The target is a rhodanese domain-containing protein from Bacteroidota: MKFISPKELKALIDSKTDFILIDTREPEKYEACHISGAVSMPQLQLPSMLNKIDPKKKIIIYCIYGIKSEQVYIYLKDKLKIKDLSILEGGIYQYAMEIDQGMAV

The starting design is a 71-residue minibinder: SLQERIARVFSNVFRKNGQAKKPPRELEKFFRKNVSLFTKAFRKEGFTSDEIQSAFDEKAAAFKAALKALQ

Modelled complex:
Amino acid sequence: MKFISPKELKALIDSKTDFILIDTREPEKYEACHISGAVSMPQLQLPSMLNKIDPKKKIIIYCIYGIKSEQVYIYLKDKLKIKDLSILEGGIYQYAMEIDQGMAV
Amino acid sequence: SLQERIARVFSNVFRKNGQAKKPPRELEKFFRKNVSLFTKAFRKEGFTSDEIQSAFDEKAAAFKAALKALQ
Repeated sequence: MKFISPKELKALIDSKTDFILIDTREPEKYEACHISGAVSMPQLQLPSMLNKIDPKKKIIIYCIYGIKSEQVYIYLKDKLKIKDLSILEGGIYQYAMEIDQGMAV
Repeated sequence: SLQERIARVFSNVFRKNGQAKKPPRELEKFFRKNVSLFTKAFRKEGFTSDEIQSAFDEKAAAFKAALKALQ
């Protein structure tokens, strides 16, 4: 299973690389704050949202700590033929601390 | 006990050559900046994802107890 660091994700965002960033947390947490450009696809709702995921794109998923994202990773790999799927290492929690301390995670 | 196992994993992050090292002064800030390091330590000890998620809840007694034991 493939991981990406907070610094690597920041670089992708800053360079405007074409990728999809998926926030798998509860909708309330996404609405309170999220990583710039992330789309909300809560883990419990993913089965009904699979058609919204283009498997040919670079896809990065995140949750609070990166722990539940491992279950999501296995699920998405099983359900879709995703070419490039990665987990944000340490989730939004570590990202906020390393990259953007103004986020209220 | 589960709580004791959790505290041991937290303390093991700060061990070198089998000896305990003094943890950082701002231990909660260090944890927040190094979540992946702690996750790897817990997985190495065979914890499940649900157990690790629960261990990382900063409001839980187990997390507070683990950090207090390090100070």

The site on the target combines loop residues Ile64, Tyr65, Glu89, Gly90 and Val105 with helical residues including Ile67, Lys68, Glu70, Tyr93, Gln94 and Met97. The binder faces it with helices 2 and 3. All structures and binding outcomes described here are computed rather than measured.

Step 1, Lys33Ala/Val35Tyr, is predicted to impair binding. In the starting design, helix 2 rests Lys33 against target Met97 and fits Val35 among target Tyr65, Gly90, Tyr93 and Gln94. Tyrosine may be too large for that space, while alanine shortens the side chain reaching Met97. The variant has no reliable pose, so both explanations are inferences.

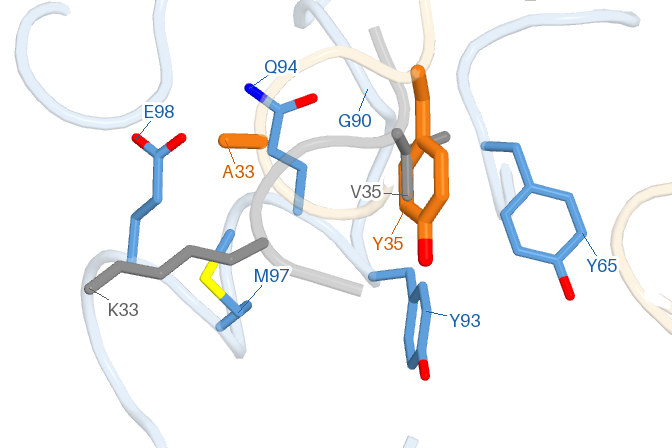
Lys33Ala/Val35Tyr near target Tyr65, Gly90, Tyr93 and Met97, with old side chains gray, new ones orange and target residues blue. In every panel, a dashed line is a polar contact in that particular model; the description keeps to bonds found in a majority of the models.

Step 2, Gln3Glu/Gln53Asp, also lowers predicted binding. Binder Gln3 makes no lasting contact, whereas Gln53, on helix 3, lies against target Tyr65 and Lys68. Aspartate might pair with the lysine, but is perhaps too short to preserve the packing. Its placement is uncertain.

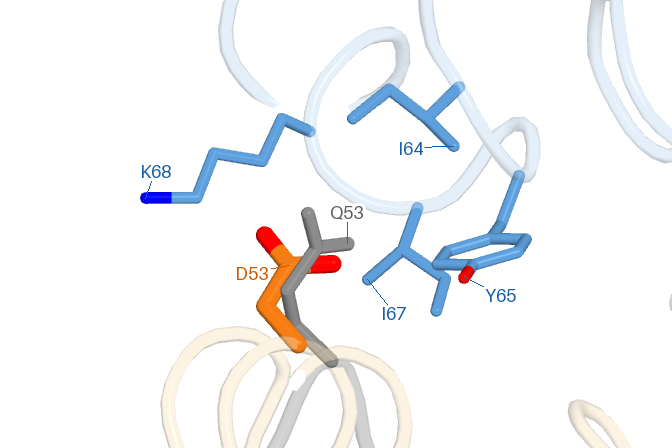
Gln53Asp beside target Tyr65 and Lys68.

In step 3, Arg43Ala/Asp50Leu weakens modelled binding. It removes the charges behind two salt bridges, from binder Arg43 to target Glu70 and from binder Asp50 to target Lys68. No dependable pose emerges, and either loss could be responsible.

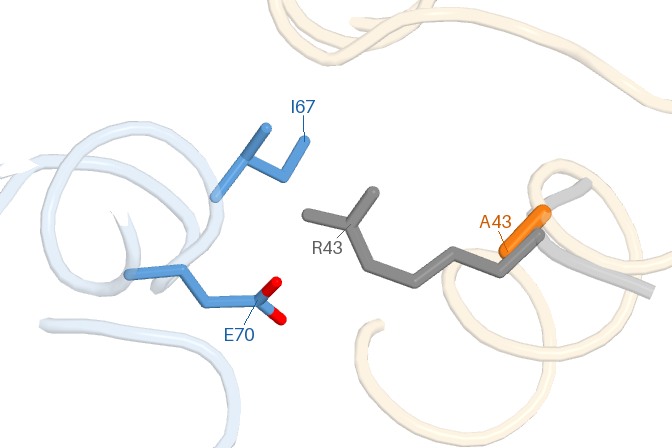
Arg43Ala overlaid on the earlier pose, near target Ile67 and Glu70.

Step 4 tries Lys29Ile/Arg43Pro, and predicted binding falls. Binder Lys29 originally touches target Met97. The new contacts are unresolved, but proline cannot keep the salt bridge to target Glu70 and may distort helix 2, since it lacks a backbone amide hydrogen.

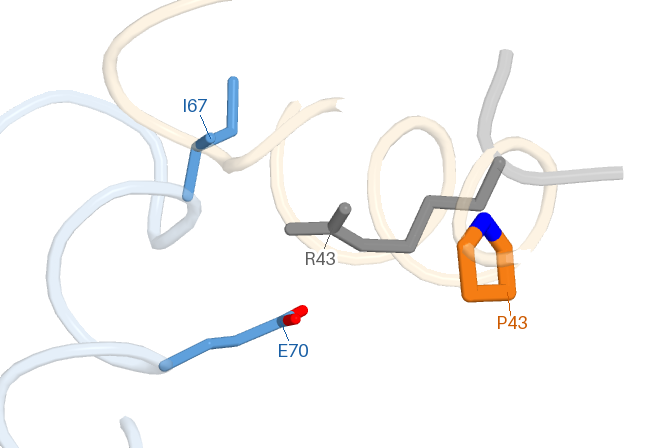
Arg43Pro overlaid on the earlier pose, beside target Ile67 and Glu70.

Step 5, Thr39Val/Gln53His, leaves predicted binding about the same and is not kept. Binder Thr39 only grazes target Ile67, and valine is similar in size. Histidine could plausibly replace glutamine against target Tyr65 and Lys68, though the pose is too uncertain to confirm this.

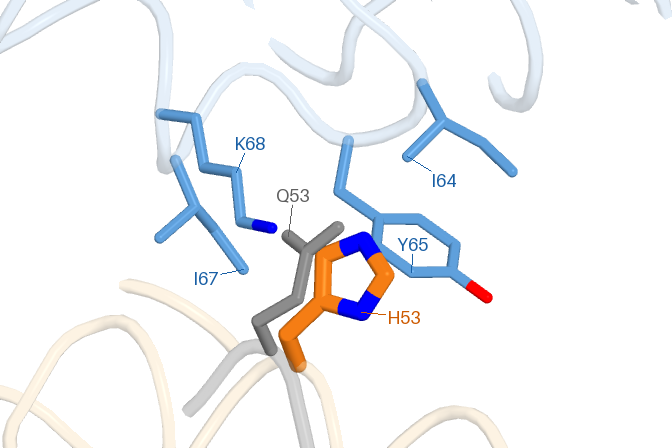
Gln53His among target Ile64, Tyr65, Ile67 and Lys68.

With Asn34Ile/Glu58Arg, step 6 is predicted to impair binding. Binder Asn34 scarcely reaches target Gln94, while Glu58 hydrogen-bonds to target Tyr93. Replacing that acceptor with a longer, positive side chain may disrupt the bond, but the variant cannot be placed reliably.

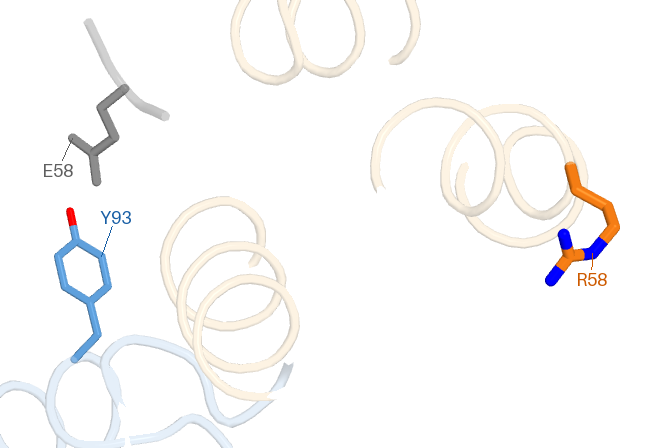
Glu58Arg overlaid on the earlier pose, next to target Tyr93.

Step 7, Arg43Ile/Glu58His, reduces computed binding. It replaces the binder's partners for target Glu70 and Tyr93, and yields no trustworthy pose. All three replacements of Arg43 accompany a decline, suggesting that its salt bridge matters, although none is tested alone.

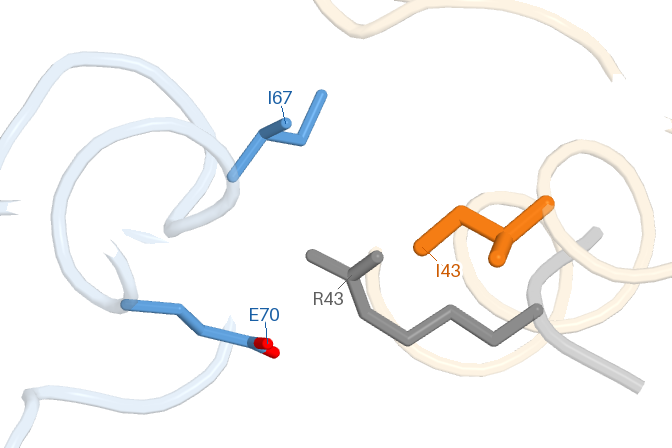
Arg43Ile near target Ile67 and Glu70.

Step 8, Gln19Met/Gln53His, is predicted to improve binding and replaces the start as the working design. Binder His53 keeps glutamine's packing against target Tyr65 and Lys68 and also reaches Ile64, perhaps because a flat ring offers a broader surface. Elsewhere, binder Asp57 gains a hydrogen bond to target Tyr65, and binder Lys59 meets target Tyr93 as Glu58 loses its bond to that residue. Binder position 19, in a loop, has no steady contact before or after. Since His53 brought no gain alongside Val39, the credit belongs to the pair.

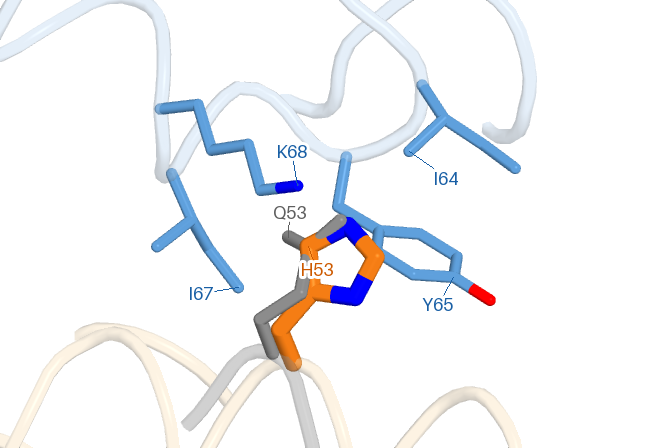
Gln53His with target Ile64, Tyr65 and Lys68.

In step 9, Thr39Glu/Phe56Trp sharply impairs predicted binding. Binder Phe56 sits against target Tyr65 and Ile67. Tryptophan may overfill this patch, and glutamate would bring a charge close to the nonpolar Ile67. Without a credible pose, neither cause is established.

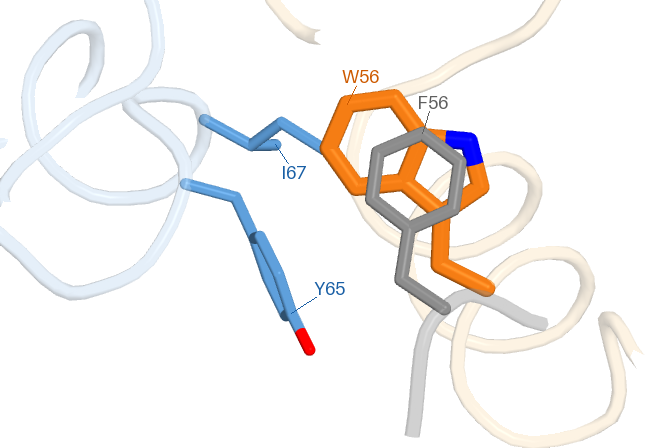
Phe56Trp beside target Tyr65 and Ile67.

Step 10, Ile52Phe/Phe56Ile, brings another large predicted loss. Both original helix 3 residues contact target Ile67, with Phe56 also covering Tyr65. The swap preserves composition but leaves the pose undefined, suggesting that shape at each position matters beyond overall hydrophobicity.

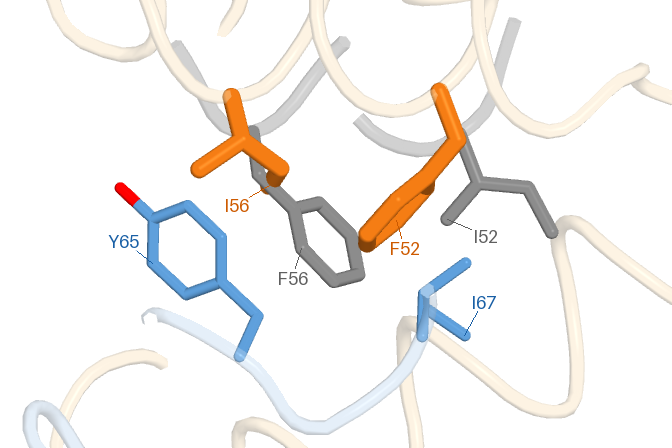
Ile52Phe/Phe56Ile near target Tyr65 and Ile67.

Step 11, Arg32Trp/Ser36Gly, makes little difference to predicted binding and is set aside. Binder Trp32 retains arginine's contacts with target Tyr93 and Met97 and adds Tyr65, while Arg43 gains a hydrogen bond to the backbone of target Ile67. However, Gly36 loses serine's backbone hydrogen bond to target Gln94 and most of its contact with Glu89. Binder Lys29 also leaves target Met97, and Phe31 and Val35 leave target Tyr93. The gains and losses may cancel.

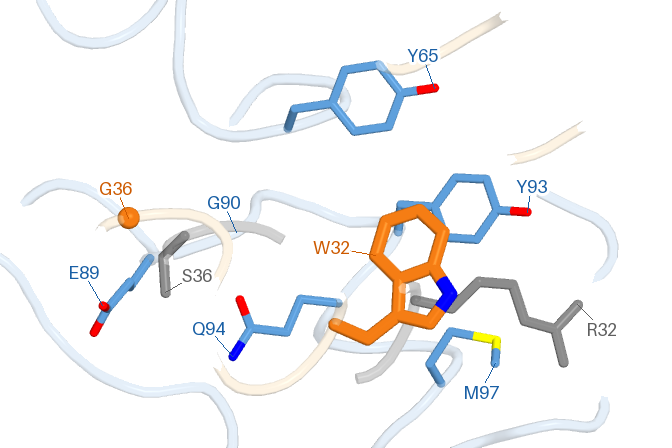
Arg32Trp/Ser36Gly among target Tyr65, Glu89, Tyr93, Gln94 and Met97.

Step 12, Arg32Tyr/Ser36Asn, improves modelled binding and becomes the working design. Binder Tyr32 lies against target Tyr93 and Met97, as arginine did. Asn36 keeps serine's contacts and adds packing and a further hydrogen bond with target Gln94, a natural partner for an amide. The same packing by binder Lys29, Phe31 and Val35 is lost as in step 11. The asparagine may tip the balance, but its effect is not isolated.

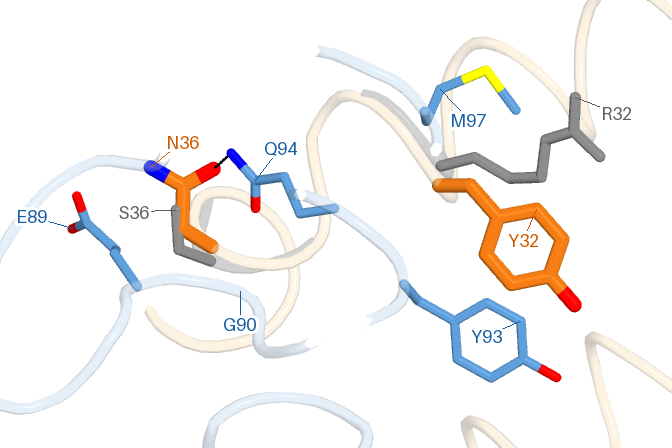
Arg32Tyr/Ser36Asn beside target Glu89, Tyr93, Gln94 and Met97.

Step 13, Tyr32Arg/Lys59Leu, is predicted to improve binding greatly, and both substitutions are carried forward. The restored Arg32 still covers target Tyr93 and Met97, and now hydrogen-bonds to the Tyr93 backbone. Binder Phe31 regains target Tyr93, and Asp57 adds packing and a backbone hydrogen bond with target Tyr65, although Val35 and Asn36 lose their backbone bonds to target Gln94.

Neither lysine nor leucine at binder position 59 has a steady contact in this comparison. Leucine might act indirectly by stabilizing helix 3, but the contacts do not reveal its role.

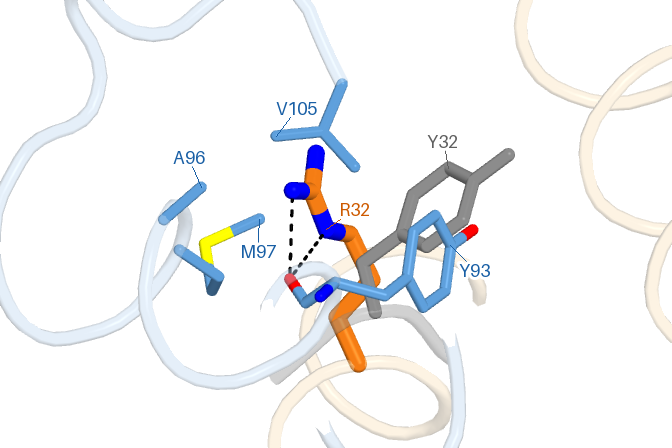
Tyr32Arg near target Tyr93, Ala96, Met97 and Val105.

Step 14 introduces Val35Tyr/Lys64Met, and predicted binding drops steeply. Binder Val35 nestles against target Tyr65 and Gly90, whereas binder Lys64 merely brushes target Val105. As in step 1, the tyrosine variant has no settled pose, consistent with crowding where the binder approaches the glycine.

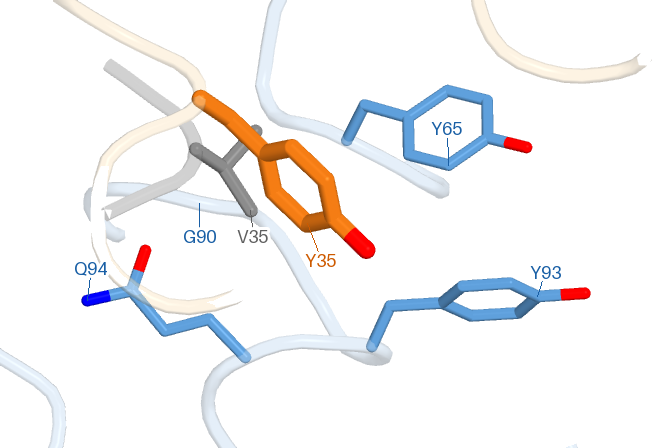
Val35Tyr among target Tyr65, Gly90, Tyr93 and Gln94.

Step 15, Val35Pro/Thr39Ile, is predicted to impair binding severely. Binder Pro35 keeps target Gly90 but trades Tyr65 for Gln94, and Ile39 turns a marginal contact with target Ile67 into packing. Losing the tyrosine contact or straining helix 2 with proline may outweigh that addition.

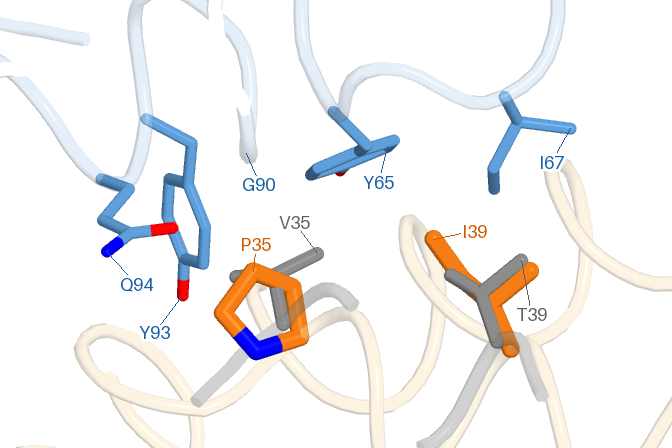
Val35Pro/Thr39Ile with target Tyr65, Ile67, Gly90 and Gln94.

In step 16, Arg32Met/Val35Leu gives much weaker computed binding. Binder Met32 preserves packing with target Tyr93 and Met97 but cannot donate arginine's hydrogen bond. Leu35 retains target Tyr65 and Gly90 and adds Tyr93. Extra contact need not mean a better fit: leucine's bulk, the missing bond or both may be costly.

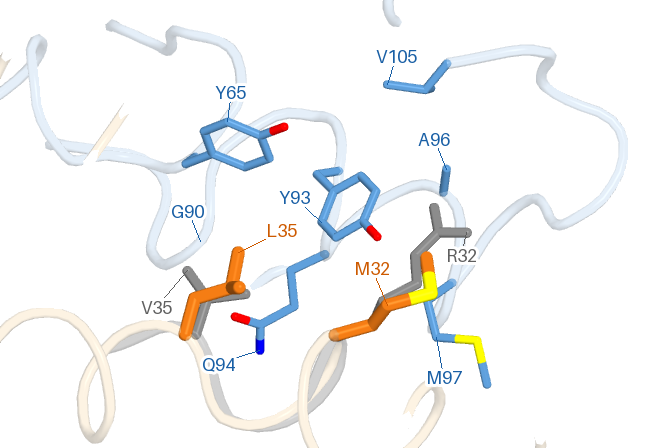
Arg32Met/Val35Leu near target Tyr65, Gly90, Tyr93 and Met97.

Step 17, Arg32Glu/Phe56Tyr, strongly impairs predicted binding. Binder Glu32 still touches target Tyr93 and Met97, but a carboxylate cannot donate to a backbone carbonyl, and that bond disappears. Binder Lys33 also loses its backbone hydrogen bond to target Gln94. Tyr56 keeps phenylalanine's packing and adds a backbone hydrogen bond with target Tyr65. This points toward position 32, though a penalty for burying the new hydroxyl remains possible.

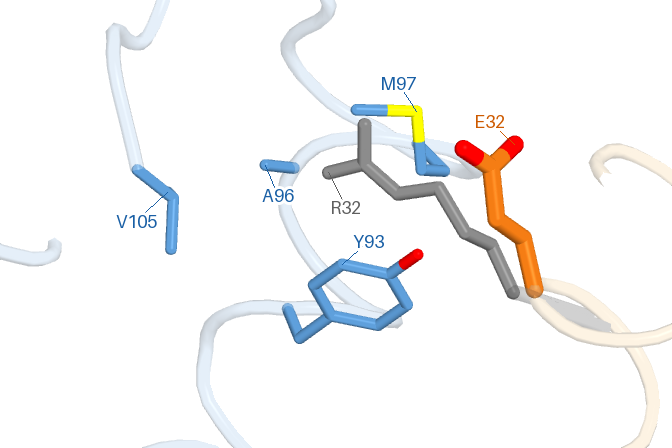
Arg32Glu beside target Tyr93, Ala96, Met97 and Val105.

The best design overall comes from step 13. It carries Gln19Met/Ser36Asn/Gln53His/Lys59Leu, has a confidently modelled interface and is predicted to bind far better than the start.

Its sequence is: SLQERIARVFSNVFRKNGMAKKPPRELEKFFRKNVNLFTKAFRKEGFTSDEIHSAFDELAAAFKAALKALQ

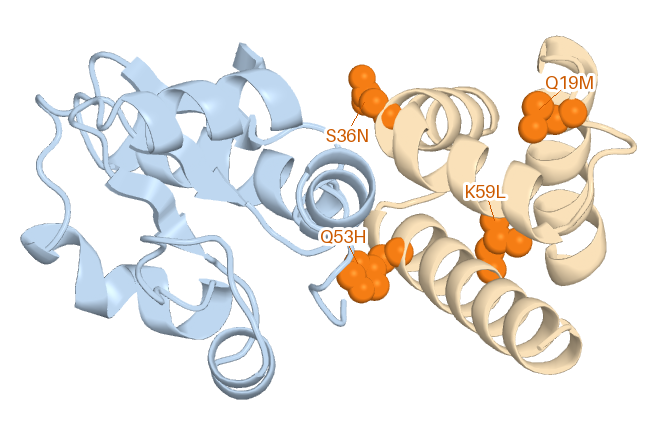
The final complex, with the target pale blue, the binder pale orange and side chains that differ from the start as orange spheres.

The predictions favor a binder that fits closely around target Tyr65, Ile67, Gly90 and Tyr93, with polar partners nearby. Because substitutions came in pairs, preferences at single positions remain inferences. On helix 2, the favored arrangement has Phe31 against target Tyr93 and a compact valine at 35 against target Tyr65 and Gly90. Arginine at 32 supplies both packing and a bond to the target backbone, although aromatics were tolerated there in earlier designs. Asn36 hydrogen-bonds to target Glu89, and Arg43 pairs with target Glu70.

On helix 3, the predictions favor Ile52 and Phe56 over target Ile67, His53 against target Tyr65 and Lys68, and Asp57 as a hydrogen-bond partner for Tyr65. Binder Met19 and Leu59 accompany gains without steady contacts of their own. The predictions argue against enlarging position 35, reshaping the Ile52 and Phe56 pair, placing aspartate at 53, putting methionine or glutamate at 32, removing the positive charge at 43, or introducing proline into helix 2.